Researcher: The target is a GIY-YIG domain-containing protein from Bacteroidota, with this sequence: MKFYYVYILKCSDGLTNTGITNDISRRLEEHQKGLNKSSFTYKRRPVELIFHQEFNDVKQAIYFEKKVKKWSAKKKYALANGNFDLIQILAECRNASHSNFKPEY

The starting minibinder is: DFAAILAAAIDSLEDDDGAASNIDPAEAVDLLEDERRELDPEGREIATVALDLIRGLLARYDRSARLSLARDLRPVLRRYRRYDRRIRRANQ

Predicted starting complex, target first:
């Protein structure tokens, strides 16, 4: 069984970075070490992992990341602090990964 | 699911706003490499073509090449989908 993670990083300037990985520890270390000089996080290190969500379906992870990536930093912080209904968001991800989903809001 | 990851990466490369992409190239490489390990030799060959193309973009640091990469990846995605349909049918 494969797992995928959507994660949110807090950058040194307070801005956020959102991404998908199959290994959070490796991805965080790659960001911290600056292995990709064109990365959003390269000039904004050190970074902090403030949120992650596990998925066993990559299509659900992609949908979740696409949804959350568009959010303001303040809204992402609210999600990270537990001030959001994660259960409803995950239900939307499951429904949207099917061809005949019905929107719930 | 190799095809879903590759399709999302291609869509991200074609997005004019670049910074709001669904999967960046570095994330795509990590996810696709994990999928490649489980494929038979034919599937690995197709996956390797896609991975080599994406790695070439990362090595150049040239964001102006995103549309060119997306154009080159679409035939590889089509080839993978044909392979994947054959494998799924053979396993039924």
């Amino acid at each position: 069984m494969k797992f995928y993670y959507v994660y949110i990083l807090k950058c040194s300037d307070g801005l956020t970075n959102t991404g998908i990985t199959n290994d959070i520890s490796r991805r965080l270390e790659e960001h911290q070490k600056g292995l990709n000089k064109s990365s959003f996080t390269y000039k904004r290190r050190p970074v902090e992992l403030i949120f992650h969500q596990e998925f066993n379906d990559v299509k659900q992870a992609i949908y979740f990341e696409k949804k959350v990536k568009k959010w303001s930093a303040k809204k992402k912080y609210a999600l990270a602090n537990g001030n959001f209904d994660l259960i409803q968001i995950l239900a939307e991800c499951r429904n949207a990964s099917h061809s005949n989903f019905k929107p719930e809001y | 699911d190799f095809a879903a990851i590759l399709a999302a990466a291609i869509d991200s490369l074609e997005d004019d706003d670049g910074a709001a992409s669904n999967i960046d190239p570095a994330e795509a490489v990590d996810l696709l490499e994990d999928e490649r390990r489980e494929l038979d030799p034919e599937g690995r060959e197709i996956a390797t073509v896609a991975l080599d193309l994406i790695r070439g973009l990362l090595a150049r640091y040239d964001r102006s090449a995103r549309l060119s990469l997306a154009r080159d990846l679409r035939p590889v995605l089509r080839r993978y989908r044909r392979y994947d349909r054959r494998i799924r049918r053979a396993n039924q």

Modeller: All the structures and binding outcomes here are computed, and none is measured.

Researcher: Binder E27 hydrogen-bonds to target Y7 and the I20 backbone and lies against R27, while binder D30 forms a salt bridge with target R26. What would you expect from E27->Y + D30->Q?

Modeller: A large decline in predicted binding, with no reliable placement on the target. A bulky, neutral ring may be a poor substitute for glutamate beside arginine, but this variant cannot separate the swaps.

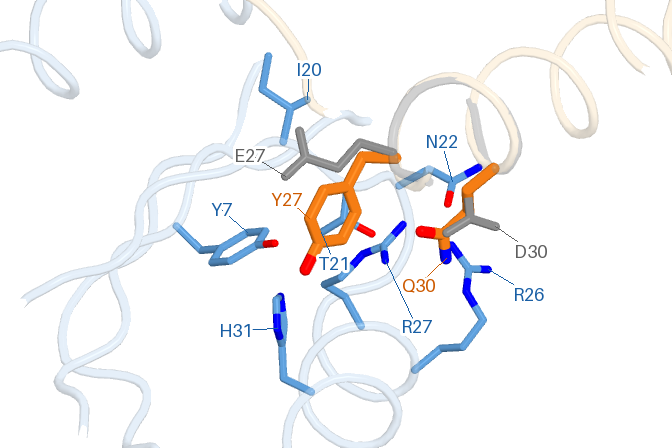
E27->Y + D30->Q laid onto the earlier pose, with old side chains gray, new ones orange and target residues, including Y7, R26 and R27, blue. Each close-up shows one of several predicted models, with close polar atoms joined by dashes; the text goes by what most predictions agree on, which may be fewer bonds.

Researcher: In the binder's loop, A19 has no lasting contact and N22 rests against target K66. Does A19->G + N22->G bind less well than the start?

Modeller: No, it is predicted to bind far better and becomes the running best. Binder G22 and A20 form backbone-to-backbone hydrogen bonds with target strand residue T18, and G22 also bonds to target E65. Binder G19 grazes target N17 and F40, and binder D11 gains a salt bridge with target K66. Glycine allows backbone shapes that other residues resist, which probably lets the loop settle along the strand, though neither swap can take sole credit.

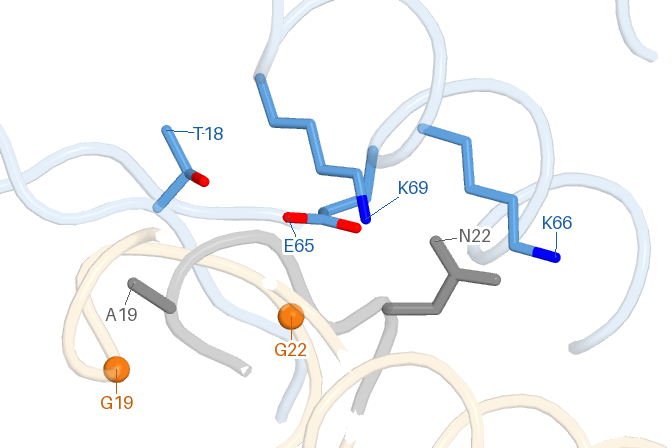
A19->G + N22->G, with target T18, E65, K66 and K69.

Researcher: Binder D1 forms a salt bridge with target K59, and binder S21 touches target K69. Which way does affinity move with D1->N + S21->V?

Modeller: Sharply downward, in the prediction. N1 hydrogen-bonds to target Y4 and touches V58, while V21 only brushes target K66. Binder A20 loses its bond to target T18, and binder D15 its bridge to target K69. The lost charge, a displaced loop or both could be responsible.

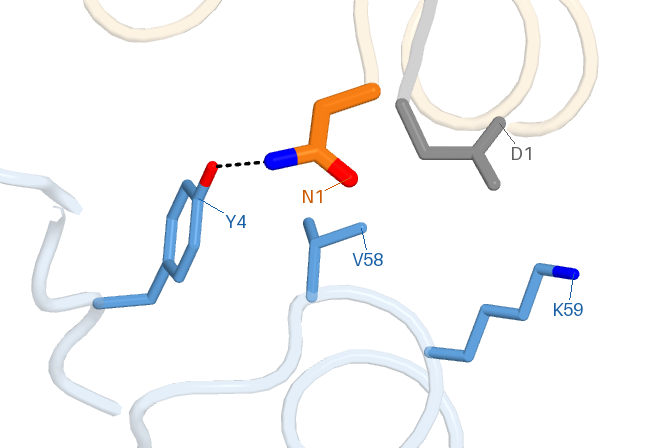
D1->N, with target Y4, V58 and K59.

Researcher: Binder G19 only skims target N17 and F40. Is G19->E harmful or helpful?

Modeller: Very harmful, the prediction suggests. E19 finds no stable partner, and binder A20 and G22 both lose their backbone bonds to target T18. Position 19 seems to matter through the loop shape it permits.

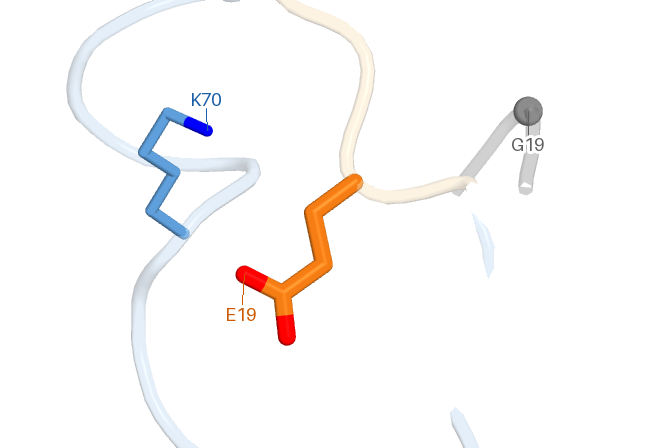
G19->E, with the old binder laid onto the new pose and target K70 drawn.

Researcher: Binder D30, in the second helix, pairs with target R26 but sits near the like-charged target E30. Does D30->Q alone improve or worsen binding?

Modeller: Neither; it looks neutral in the prediction, so the running best stands. Q30 still leans on target R26. Losing the salt bridge may be offset by removing the repulsion. This also points to E27->Y as the likelier culprit in the first variant, although the loop differs there.

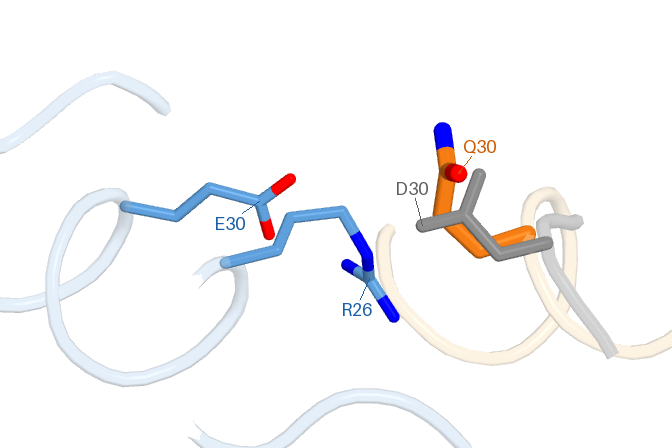
D30->Q, with target R26 and E30.

Researcher: Binder E27 now bridges to target R26 and R27 and hydrogen-bonds to T21 and the N22 backbone. Further along the helix, binder D34 pairs with target K2. What do you anticipate from E27->D + D34->E?

Modeller: A steep fall in predicted binding. D27 keeps only the bridge to target R27, and E34 touches target K2 without a salt bridge. Both swaps preserve charge, so side-chain length probably matters at one or both positions.

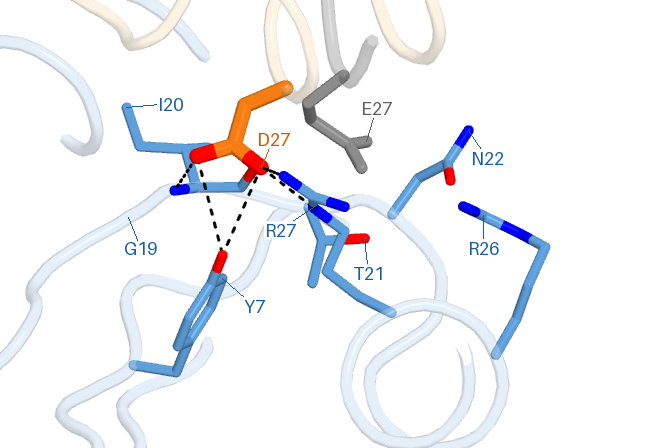
E27->D, with target residues including T21, N22, R26 and R27.

Researcher: Binder D30 pairs with target R26, while binder P41, in the third helix, has no regular target contact. Does D30->H + P41->A bind less well than the running best?

Modeller: No, about as well by prediction, and neither swap is kept. H30 lies against target R26, and A41 stays out of the interface. Position 30 again seems able to do without its negative charge.

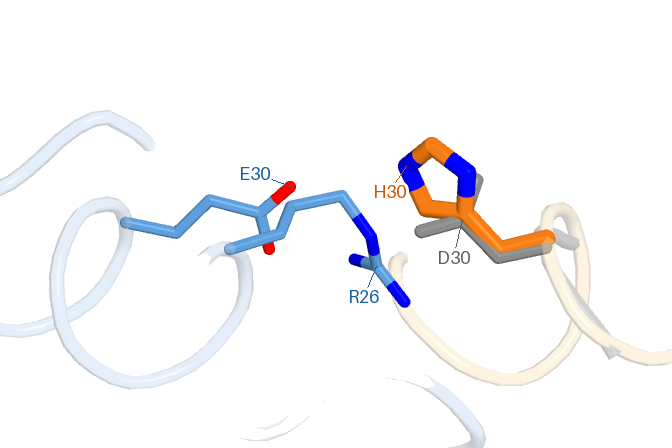
D30->H, with target R26 and E30.

Researcher: Binder A4, in the first helix, touches target K59, and binder L31, in the second, nestles against target Y4 and N22. Where does affinity go with A4->G + L31->T?

Modeller: Predicted affinity goes far down, and no convincing bound arrangement emerges. Both swaps remove nonpolar surface and suit a helix less well, so either could undermine the fit.

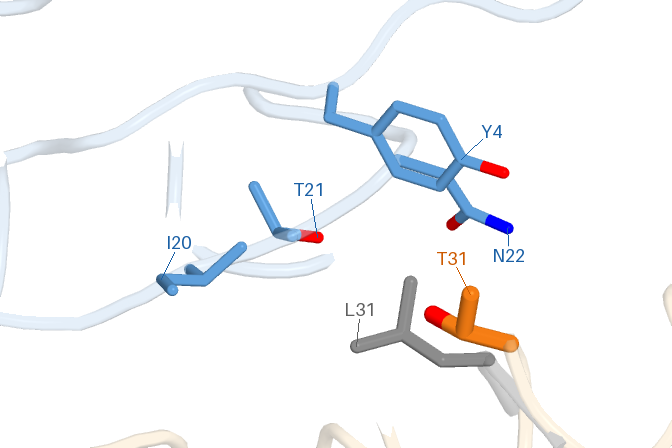
L31->T laid onto the earlier pose, with target Y4, I20, T21 and N22.

Researcher: Binder D11, in the first helix, forms a salt bridge with target K66. Does D11->Q help or harm?

Modeller: It apparently does great harm to modelled binding. Q11 holds no persistent contact, and the binder sits differently on the target. The charge pair probably anchors this helix in a way that a neutral amide cannot.

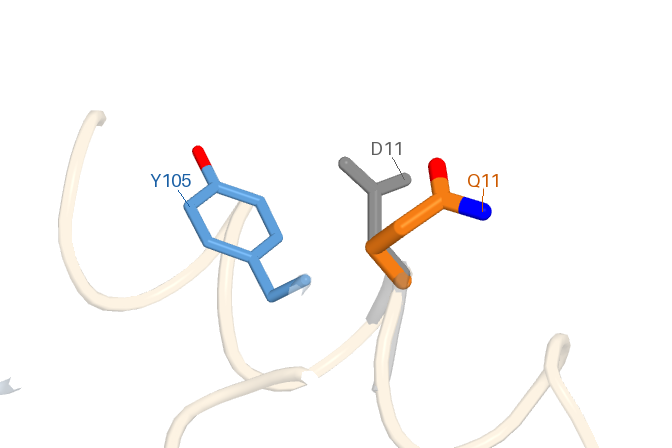
D11->Q, with the old binder laid onto the new pose and target Y105 drawn.

Researcher: Binder E27 reaches target I20, T21, N22, R26 and R27. Can you tell me whether E27->D alone improves or worsens binding?

Modeller: It greatly worsens predicted binding. D27 keeps target I20 and R27 and hydrogen-bonds to Y7, but loses T21, N22 and R26. Binder A20 also lets go of target T18 and F40. Aspartate is one carbon shorter, and likely cannot span the same partners.

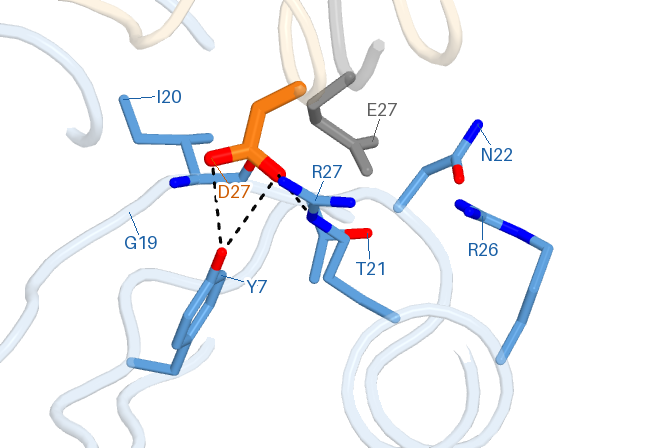
E27->D, with target residues including Y7, I20, T21, R26 and R27.

Researcher: Binder L31 sits against target Y4 and N22. What would you expect from L31->I?

Modeller: A large drop in computed binding. I31 keeps those neighbours and adds target I20 and T21, but binder D34 loses its salt bridge with target K2. Isoleucine branches nearer the backbone, which may change how the helix seats despite the added contacts.

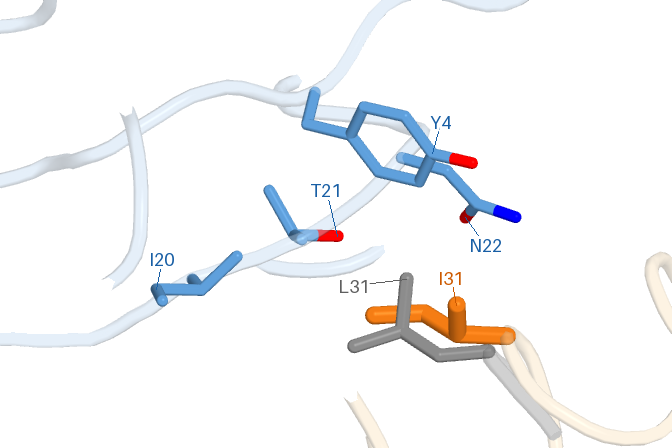
L31->I, with target Y4, I20, T21 and N22.

Researcher: Binder L57, in the third helix, has no sustained contact with the target. Does L57->F bind less well than the running best?

Modeller: No, it is predicted to bind better, and the swap is carried forward. F57 makes no sustained contact either, and binder E27 loses its bond to the target N22 backbone, so the contacts do not explain the gain. Altered packing within the binder is one possibility.

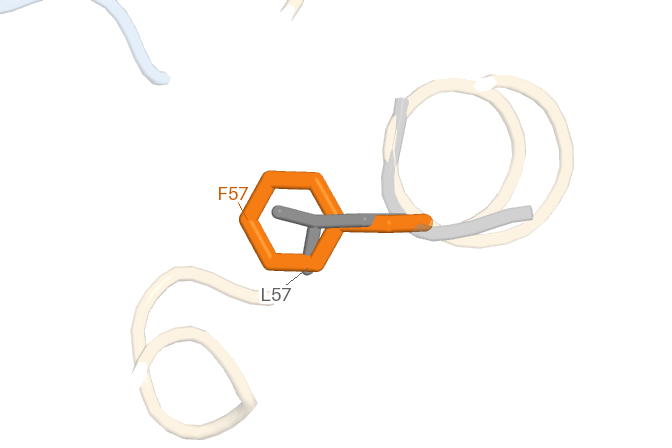
L57->F, with no target residue near enough to be drawn.

Researcher: In the binder's loop, I23 touches target I20 and D24 pairs with target R27. Which direction does affinity take with I23->M + D24->L?

Modeller: Steeply downward, as modelled. M23 reaches target I20 and I62, but L24 gives up the salt bridge and merely brushes target K69. Removing an acid beside an arginine is a plausible cause, though the methionine may contribute.

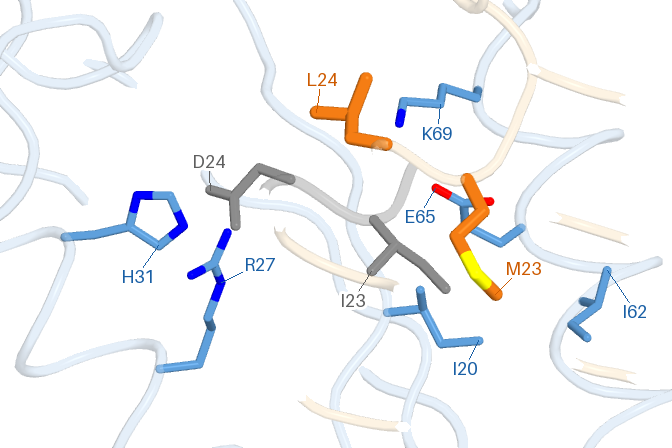
I23->M + D24->L, with target residues including I20, R27, I62 and K69.

Researcher: Binder L31 now contacts target Y4, T21 and N22. Is L31->F harmful or helpful?

Modeller: Strongly harmful, according to the prediction. F31 adds target I20, while binder E35 loses its hydrogen bond to target Y4. As with isoleucine, a different shape seems to disturb a neighbouring polar contact.

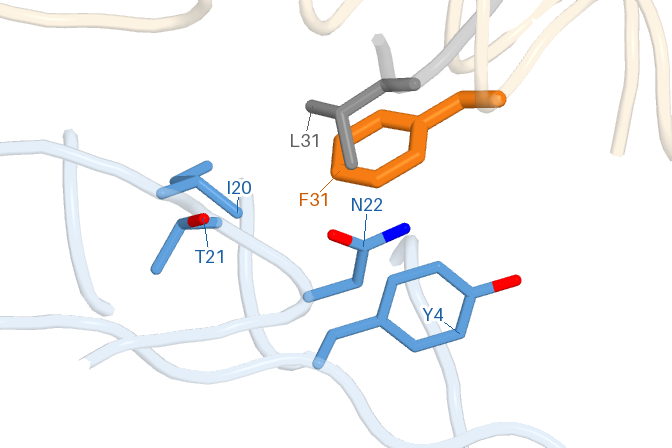
L31->F, with target Y4, I20, T21 and N22.

Researcher: Binder A4 touches target K59, and binder D30 pairs with target R26 near target E30. Does A4->Y + D30->V improve or worsen binding?

Modeller: It improves predicted binding, giving a new running best. Binder Y4 lies across target V58 and K59, and binder V30 rests on target R26. Binder D1 trades its bridge to target K59 for a hydrogen bond to target Y4, which gains contact with binder I5 and loses it with binder L31. Since other uncharged replacements at position 30 look neutral, the tyrosine's broader packing may be what helps, but neither swap is isolated.

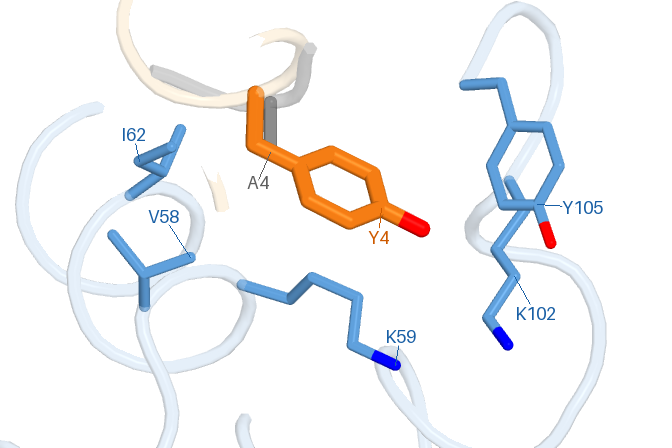
A4->Y, with target residues including V58, K59 and I62.

Researcher: Binder L31 still touches target N22, and binder R88, in the fourth helix, has no consistent target partner. What do you anticipate from L31->G + R88->G?

Modeller: A large decline in predicted binding. G31 scarcely reaches target Y4, G88 has no target partner, and the binder shifts, its Y4 leaving target V58 and meeting I62. Losing leucine's shape would fit the other results at position 31, though either glycine could loosen its helix.

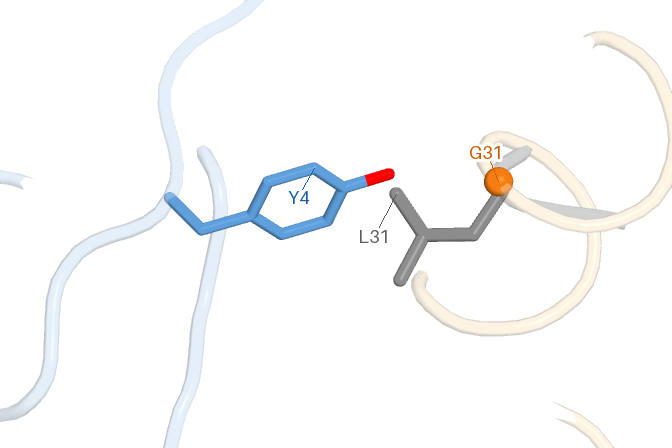
L31->G, with the old binder laid onto the new pose and target Y4 drawn.

Researcher: Which design comes out best overall?

Modeller: The one carrying A4->Y + A19->G + N22->G + D30->V + L57->F. It is predicted to bind far better than the start, with a confidently modelled interface. Its sequence is: DFAYILAAAIDSLEDDDGGASGIDPAEAVVLLEDERRELDPEGREIATVALDLIRGFLARYDRSARLSLARDLRPVLRRYRRYDRRIRRANQ

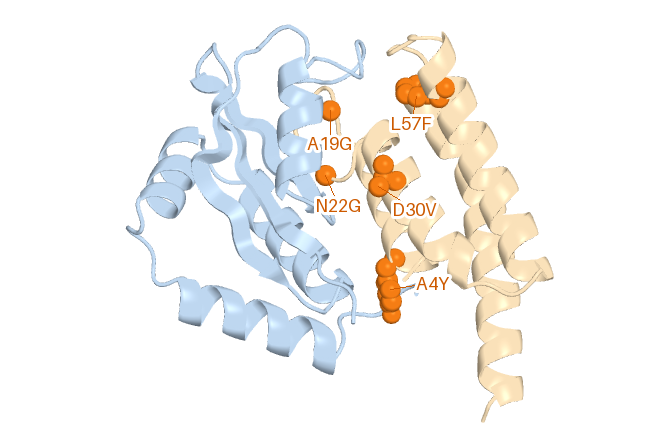
The whole final complex, with the target pale blue, the binder pale orange and side chains that differ from the start as orange spheres.

Researcher: What does this target want from a binder?

Modeller: The predictions favor acids placed to meet its lysines and arginines. The best-supported are binder D11, facing target K66, and a full-length glutamate at binder 27, facing target R26 and R27. Binder D15 meets target K69, binder D24 meets target R27, and binder D34, E35 and E38 gather around target K2.

They also favor glycines at binder 19 and 22, in a loop whose backbone pairs with target T18, and leucine at binder 31. Tyrosine at binder 4, against target V58 and K59, is favored together with valine at the tolerant position 30. Phenylalanine at binder 57 appears to help indirectly.

The predictions argue against shortening binder E27, neutralizing D11, putting glutamate at 19 or reshaping L31, even when the replacement keeps the same charge or touches more of the target.